Designing an antibody Fv against a Pseudomonas Sel1 repeat protein

The target is a Sel1 repeat family protein from Pseudomonas, possibly just one domain of it.

Target sequence: MRVAEWLLDSPRLSESHNAKHLAGRLLKQPAREGVVAAQSRLGQLMCRECGNARDRRIGQDLLRQAARAGDHRAQVELGLLED

Starting Fv: VH: QVQLPESGPRLVKPSETLSLTCSVSGESINKRSNLWTWIRQHPGKGLEWIGNINHRGNTNYSPSLKTRLTISIDTSKNQFYLRLNSATAADTAVYYCAREELSRDPDDDSGFVMDVWGQGTTVTVSS VL: DIVMTQSPLSLPVTPGEPASISCRSSQSVDDELGYRLLDWYLQKPGQSPQLLIYLGSRRFSGVPDRFSGSGSGTYFTLKISRVEAEDVGVYYCMQLVQNNQTFGQGTKVEIK

This is the structural model for those sequences.
Amino acid sequence: MRVAEWLLDSPRLSESHNAKHLAGRLLKQPAREGVVAAQSRLGQLMCRECGNARDRRIGQDLLRQAARAGDHRAQVELGLLED
Amino acid sequence: QVQLPESGPRLVKPSETLSLTCSVSGESINKRSNLWTWIRQHPGKGLEWIGNINHRGNTNYSPSLKTRLTISIDTSKNQFYLRLNSATAADTAVYYCAREELSRDPDDDSGFVMDVWGQGTTVTVSS
Amino acid sequence: DIVMTQSPLSLPVTPGEPASISCRSSQSVDDELGYRLLDWYLQKPGQSPQLLIYLGSRRFSGVPDRFSGSGSGTYFTLKISRVEAEDVGVYYCMQLVQNNQTFGQGTKVEIK
């Protein structure tokens, strides 16, 4: 979790494709284990990077799970997908 | 409300280019959350996925069609396009465009799969 | 490419009775997060296809609960608990685990 958050939240790294890819890999196990913050961040990443139908389906389901658990980031992100 | 009418020539001669337009109405094609998709259905047969494109122009193509296939997007016209070079009789089919959209409501499952389809347009490749 | 094989290809049904359609993939359609990347579509006569089930078992909005999807890995089943006359048409499974999406051949469901 902490390394993935550093990769995504660092001003110098947050736009890097490699940093985003690595963060996504690090978030998968916590998200599978039900860590709400990991579900929220991985879901956000998958929906925003949006190269294929697989990532869109998975990313949205992760955001829905996190939002139903009360995660404010996931609730905001689902609203922003309207754009 | 969202509609995806397909348009283009219904008859294409062999070796010519099959060209279709999908005109998107009811929303902007420039939404980052969407994939815009072409699918076809041969006479008396099942569905075949052709490829998709996102708002930036990034594409995924069916490997069997890739060498002849171009999908493109024009956000200023709210349209995306199918171009299939060197048409043969095997390209005769009903062609559909479809939207894949992500749902906006955490409690609502609608709207993030290929949930909106055009009505389809028949293209015949014949001498 | 992942090949999707449906069985049966033709399924005559009696209204009120259950129906079952299988879909087998040449490779697993599960991902490492445990998602099953398989959709089911119905194309009713004269209509464009419509989504029924996504992620292996999730019903799309407005789809009656008589439809259910199950399975994992390489083998999936769509079940209709009580077939209605409006359920006739061709049913397709589709994998999306790869960027190249592929459909099964279709299963035509029709009234006996």

The site is mostly helical and rich in arginine, including target R54, R56, R57, R64 and R68, with hydrophobic patches at I58 and L81. All structures and outcomes here are computed, not measured, so real binding may differ.

HC and LC mark the binder's heavy and light chains, each numbered sequentially. Every round starts from the parent, the best design so far.

Round 1. Is HC R104Q good or bad for binding? Result: neither; predicted binding is about the same, and the parent stays. In CDR-H3, the arginine lies against target E82, whereas glutamine finds no lasting partner. That contact appears dispensable.

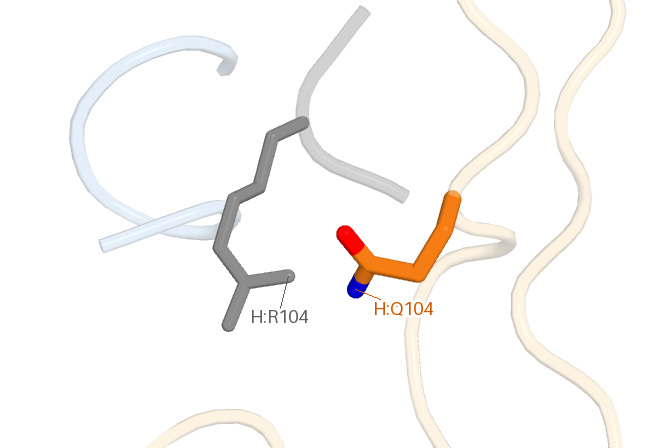
HC R104Q, with the old side chain gray and the new one orange; target residues, blue in the close-ups, are too distant to appear here. Only one of the repeated predictions is pictured each time, with dashes for its possible hydrogen bonds; the description keeps to bonds found in a majority of the models.

Round 2. Could HC R32D + HC S33D + LC Y35W weaken the interaction? Result: yes, a large loss is predicted, and the parent stays. In the parent, HC R32 sits near the like-charged target R48, HC S33 hydrogen-bonds to target R56 and L81, and LC Y35 to target D61 and Q65. The variant cannot be placed reliably, so the responsible replacement is unknown.

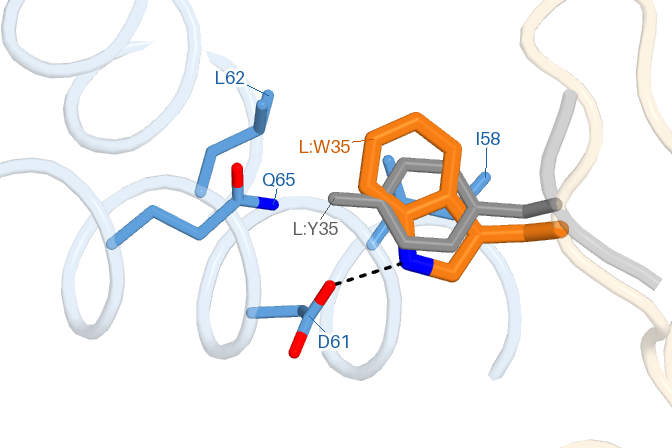
LC Y35W with target I58, D61, L62 and Q65.

Round 3. Should I prioritize HC R32M + HC L102Q + LC L33W? Result: no, predicted binding falls. Methionine replaces the like-charge pairing with packing on target R48, and tryptophan spreads from target K28 and L42 onto A31, R32, I58 and L62. However, glutamine at HC 102 keeps only target Q60, giving up R56 and L81. Losing that hydrophobic leucine may outweigh the gains.

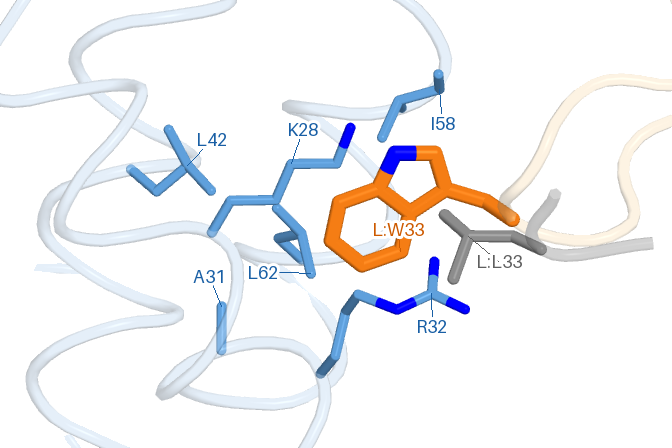
LC L33W with target K28, A31, R32, L42, I58 and L62.

Round 4. Does HC N34A + LC Y35F + LC D39N weaken binding? Result: yes, severely in the prediction. Phenylalanine lacks the hydroxyl available to target D61 and Q65, and asparagine lacks the charge for LC D39's salt bridge to target R57. HC N34 bonds to target R56 through backbone, which alanine could retain. Without a dependable pose, the polar losses remain only suspects.

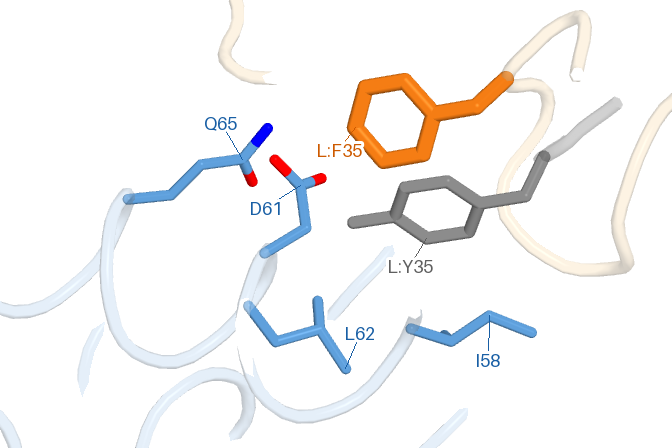
LC Y35F with target I58, D61, L62 and Q65.

Round 5. Is HC N60T + LC L37F + LC N99F good or bad for binding? Result: bad, according to the prediction. The parent's HC N60 hydrogen-bonds to the backbone of target G51, LC N99 bonds to target N52, and LC L37 rests on target R54 and I58. The target loop may need those amides, but the variant's position is too uncertain to tell.

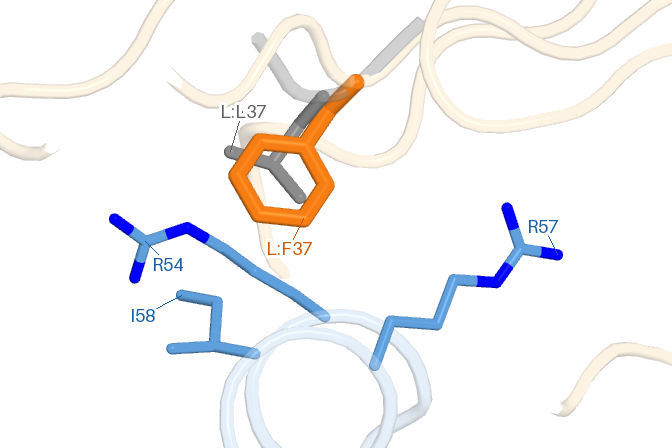
LC L37F with target R54, R57 and I58.

Round 6. Could HC N60T + HC P106A + LC Q101F weaken the interaction? Result: yes, it is expected to weaken it greatly. The bond to target G51 is again at risk. HC P106 contacts target R68 and L78 and may stiffen CDR-H3, while LC Q101 only grazes target A53. No trustworthy complex emerges to separate these effects.

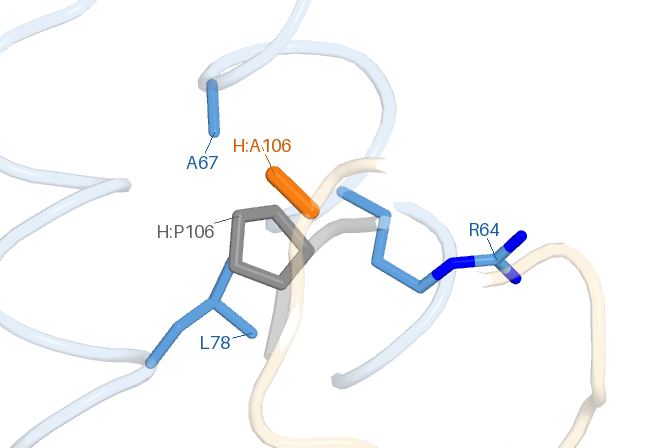
HC P106A with target R64, A67 and L78.

Round 7. Should I prioritize HC S103L + HC D105G + HC D109E? Result: no, predicted binding falls sharply. HC S103 hydrogen-bonds to target Q60 and R64, and both aspartates lie at the edge of contact with R64. Added bulk or a more flexible CDR-H3 could be responsible, though the variant has no reliable placement to inspect.

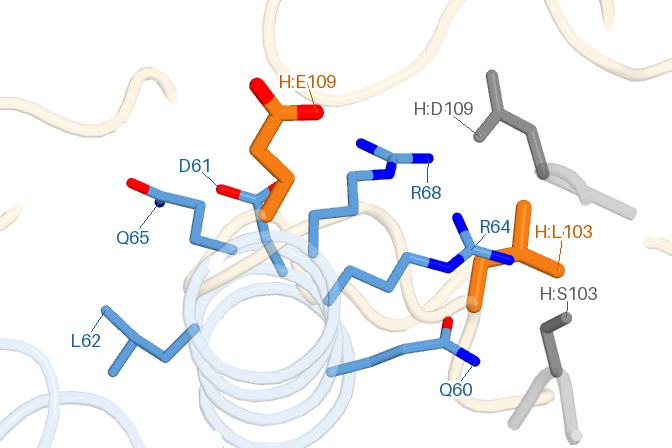
HC S103L and HC D109E on the parent's pose, with target Q60, D61, R64 and R68 among the residues drawn.

Round 8. Does HC L35Q + HC S103Y + LC Q101E weaken binding? Result: yes, the modelled loss is large. HC L35, which nestles against target N52, A53 and R56, turns polar. A bulky ring replaces the serine by target Q60 and R64, and a charge arrives near target A53. Any could hurt, and the new arrangement is unresolved.

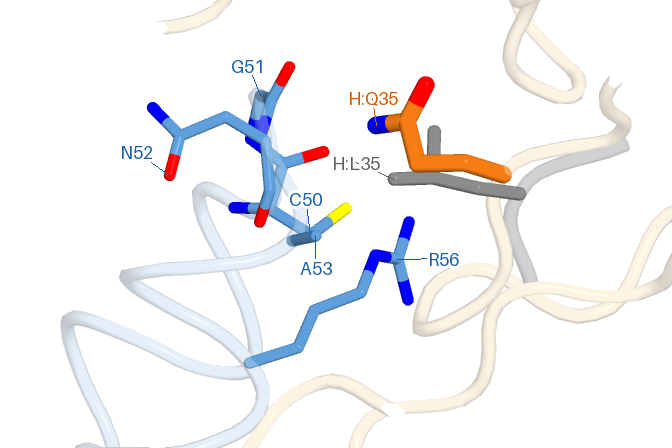
HC L35Q on the parent's pose, with target C50, G51, N52, A53 and R56.

Round 9. Is HC F112S good or bad for binding? Result: good; predicted binding improves, and this becomes the parent. Phenylalanine leans on target Q60, while serine makes no persistent contact. Elsewhere, HC K31 now reaches target E82. These contacts do not readily explain the gain.

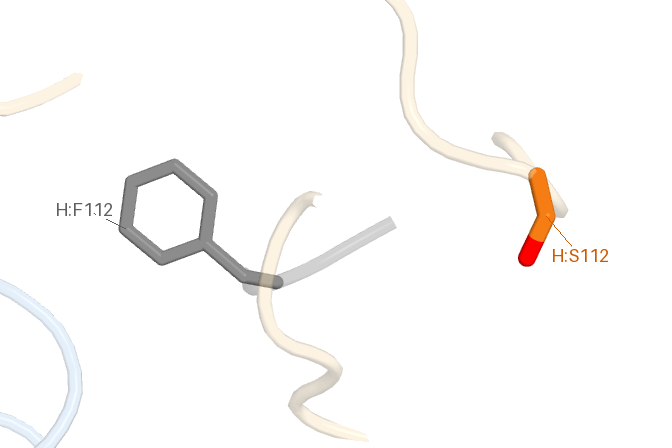
HC F112S, with no target residue near enough to draw.

Round 10. Could HC L102F + LC E32A + LC N99S weaken the interaction? Result: yes, the prediction is far worse, and the parent stays. HC L102 fits among target C47, R56, Q60 and L81, where a ring may be too large. Alanine cannot keep LC E32's salt bridge to target K28, and serine may fall short of target N52. The variant's pose is too doubtful to confirm any of this.

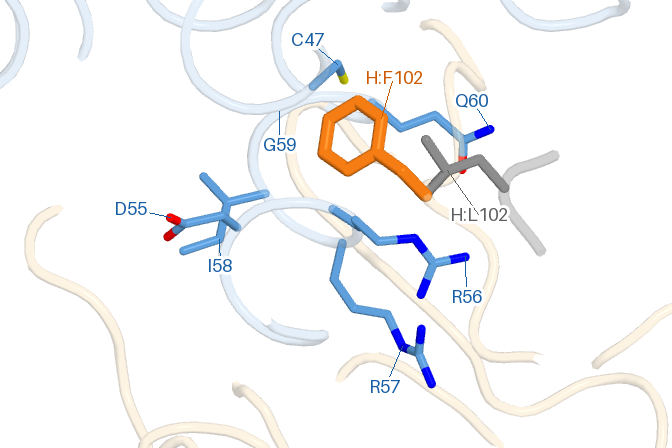
HC L102F on the parent's pose, with target C47, R56 and Q60 among the residues drawn.

Round 11. Should I prioritize LC L37F? Result: no, predicted binding drops. The ring retains target R54 and I58 and adds R57. But HC D107 loses its salt bridge to target R68, HC L35 leaves target G51, and LC D31 leaves target I58. The extra bulk seems to disturb the wider fit, and may also have contributed in round 5.

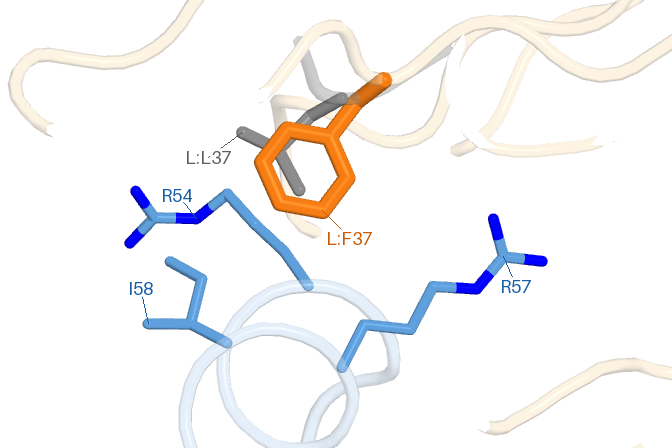
LC L37F with target R54, R57 and I58.

Round 12. Does HC K31T + LC L33N + LC L37M weaken binding? Result: yes, a steep decline is predicted. HC K31 touches target E82, LC L33 covers target K28, R32 and L42, and LC L37 meets target R54 and I58. Asparagine is a poor chemical match for that hydrophobic packing, but with no credible pose it cannot be singled out.

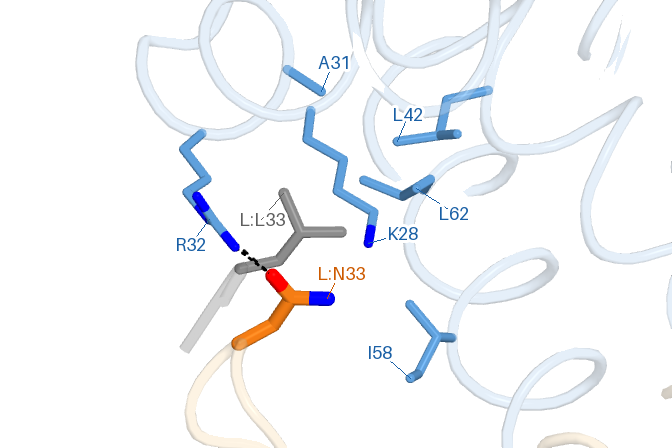
LC L33N with target K28, A31, R32, L42, I58 and L62.

Round 13. Is HC E101G + HC S103D + LC E32D good or bad for binding? Result: good in the prediction, and all three carry forward. The shorter LC D32 keeps the salt bridge to target K28 and the backbone bond to target R32. HC 101 has no stable contact before or after, and HC 103 loses its backbone bond to target Q60. HC L102 trades target R56 for E82. A reshaped CDR-H3 may help, but the contacts offer no clear cause.

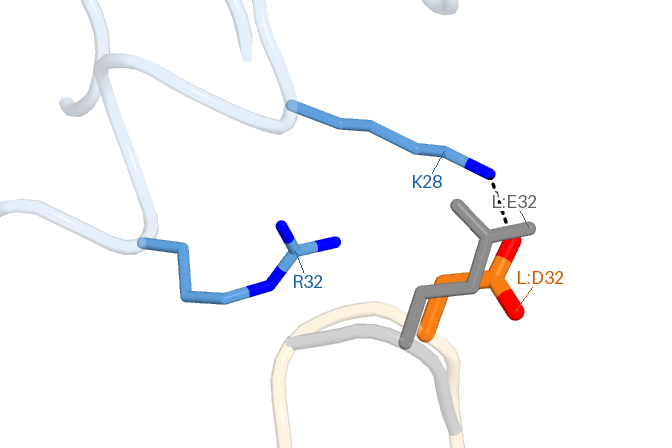
LC E32D with target K28 and R32.

Round 14. Could HC R32E + HC S110W + LC Y35V weaken the interaction? Result: yes, it likely does, and the parent stays. Glutamate removes the like charge near target R48 but loses a backbone bond to target R56. Tryptophan picks up target L80. Valine retains target I58 while surrendering L62 and the hydrogen bonds to D61 and Q65, a plausible source of the decline.

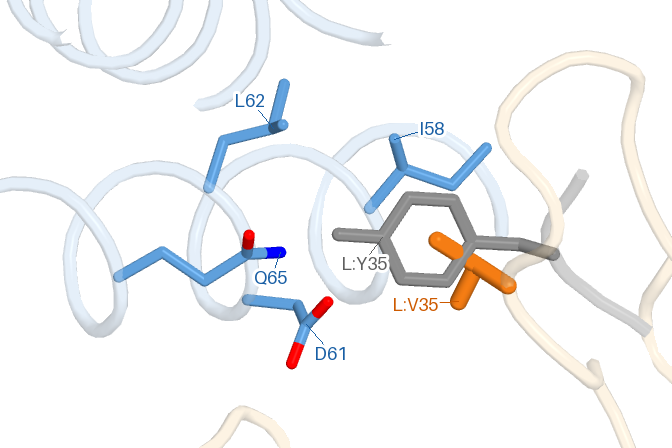
LC Y35V with target I58, D61, L62 and Q65.

Round 15. Should I prioritize HC S112E? Result: no particular reason; predicted binding is essentially unchanged, so the parent stays. In this parent, the serine packs against target R56 and Q60 and makes backbone bonds to R57 and Q60. Glutamate keeps only the bond to Q60 and forms no salt bridge. The position appears tolerant.

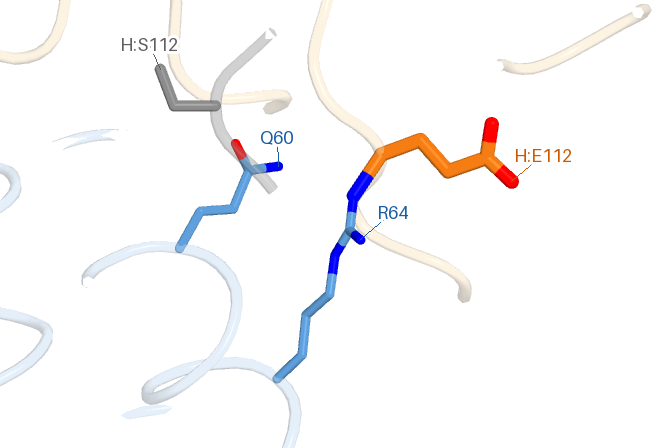
HC S112E with target Q60 and R64.

Round 16. Does HC S33D + HC G111L + LC D31A weaken binding? Result: yes, in the model it does. Aspartate keeps the backbone bond to target R56 but loses serine's packing and hydrogen bond at target L81. Alanine only brushes target I58, which LC D31 lies against. Leucine's new packing on target Q60 apparently does not compensate.

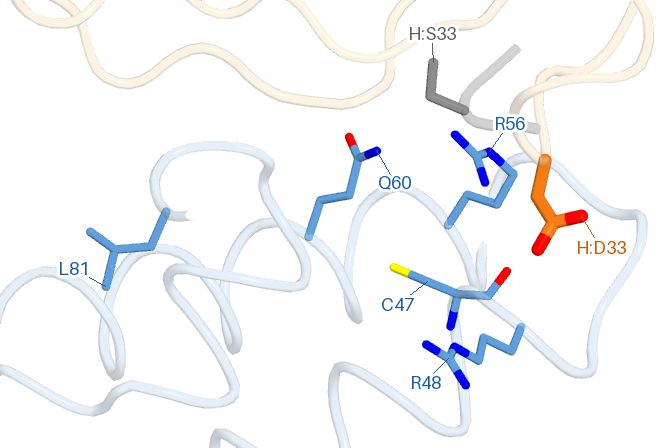
HC S33D with target C47, R48, R56, Q60 and L81.

Round 17. Is HC D108I + HC S112F + LC D39E good or bad for binding? Result: good; predicted binding rises, and all three are kept. Isoleucine packs against target R68, where the parent's aspartate has no regular contact. The restored phenylalanine covers target R56, R57 and Q60, without serine's backbone bonds. LC E39 keeps the salt bridge to target R57 and adds packing. Covering arginine side chains may help, but no single replacement earns the credit, especially as removing this phenylalanine was favorable in round 9.

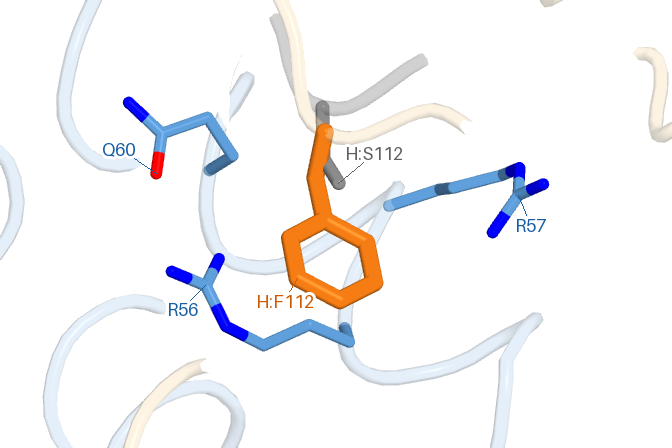
HC S112F with target R56, R57 and Q60.

The round 17 design is the best overall. It is predicted to bind far better than the start, with moderate confidence in its interface. It carries HC E101G + HC S103D + HC D108I + LC E32D + LC D39E, with HC 112 back to phenylalanine.

Final Fv: VH: QVQLPESGPRLVKPSETLSLTCSVSGESINKRSNLWTWIRQHPGKGLEWIGNINHRGNTNYSPSLKTRLTISIDTSKNQFYLRLNSATAADTAVYYCAREGLDRDPDIDSGFVMDVWGQGTTVTVSS VL: DIVMTQSPLSLPVTPGEPASISCRSSQSVDDDLGYRLLEWYLQKPGQSPQLLIYLGSRRFSGVPDRFSGSGSGTYFTLKISRVEAEDVGVYYCMQLVQNNQTFGQGTKVEIK

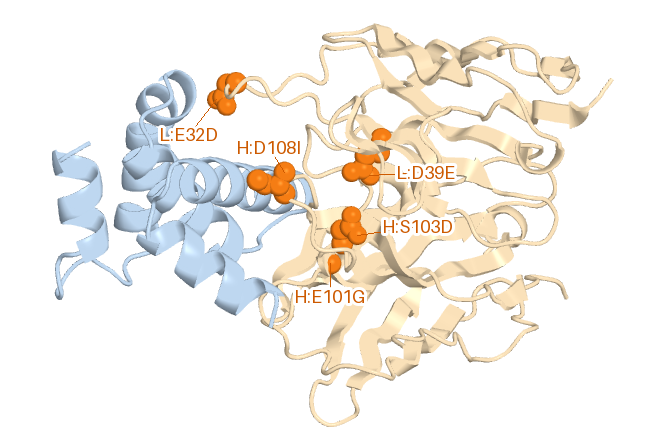
The final complex, with the target pale blue, the binder pale orange and side chains that differ from the start as orange spheres.

What does this target want? The predictions favor acidic side chains that form salt bridges: HC E100 and LC E39 with target R57, HC D109 with target R64 and R68, and LC D32 with target K28. They favor hydrophobic packing alongside these, from HC L35 by target A53, HC L102 by Q60 and L81, HC I108 by R68, LC L33 by L42, and LC L37 by R54 and I58. HC 104 and HC 112 appear more forgiving.

The best design also keeps its polar anchors: LC Y35 at target D61 and Q65, HC S33 at target R56, and HC N60 and LC N99 on the target's G51 and N52. Variants altering these all fare worse, though always with other replacements present. The clearest thing to avoid is phenylalanine at LC 37, which lowers predicted binding on its own. More tentatively, the predictions disfavor making the interface leucines polar, putting bulk at HC 103, or adding acid where it has no partner to pair with and displaces an existing contact.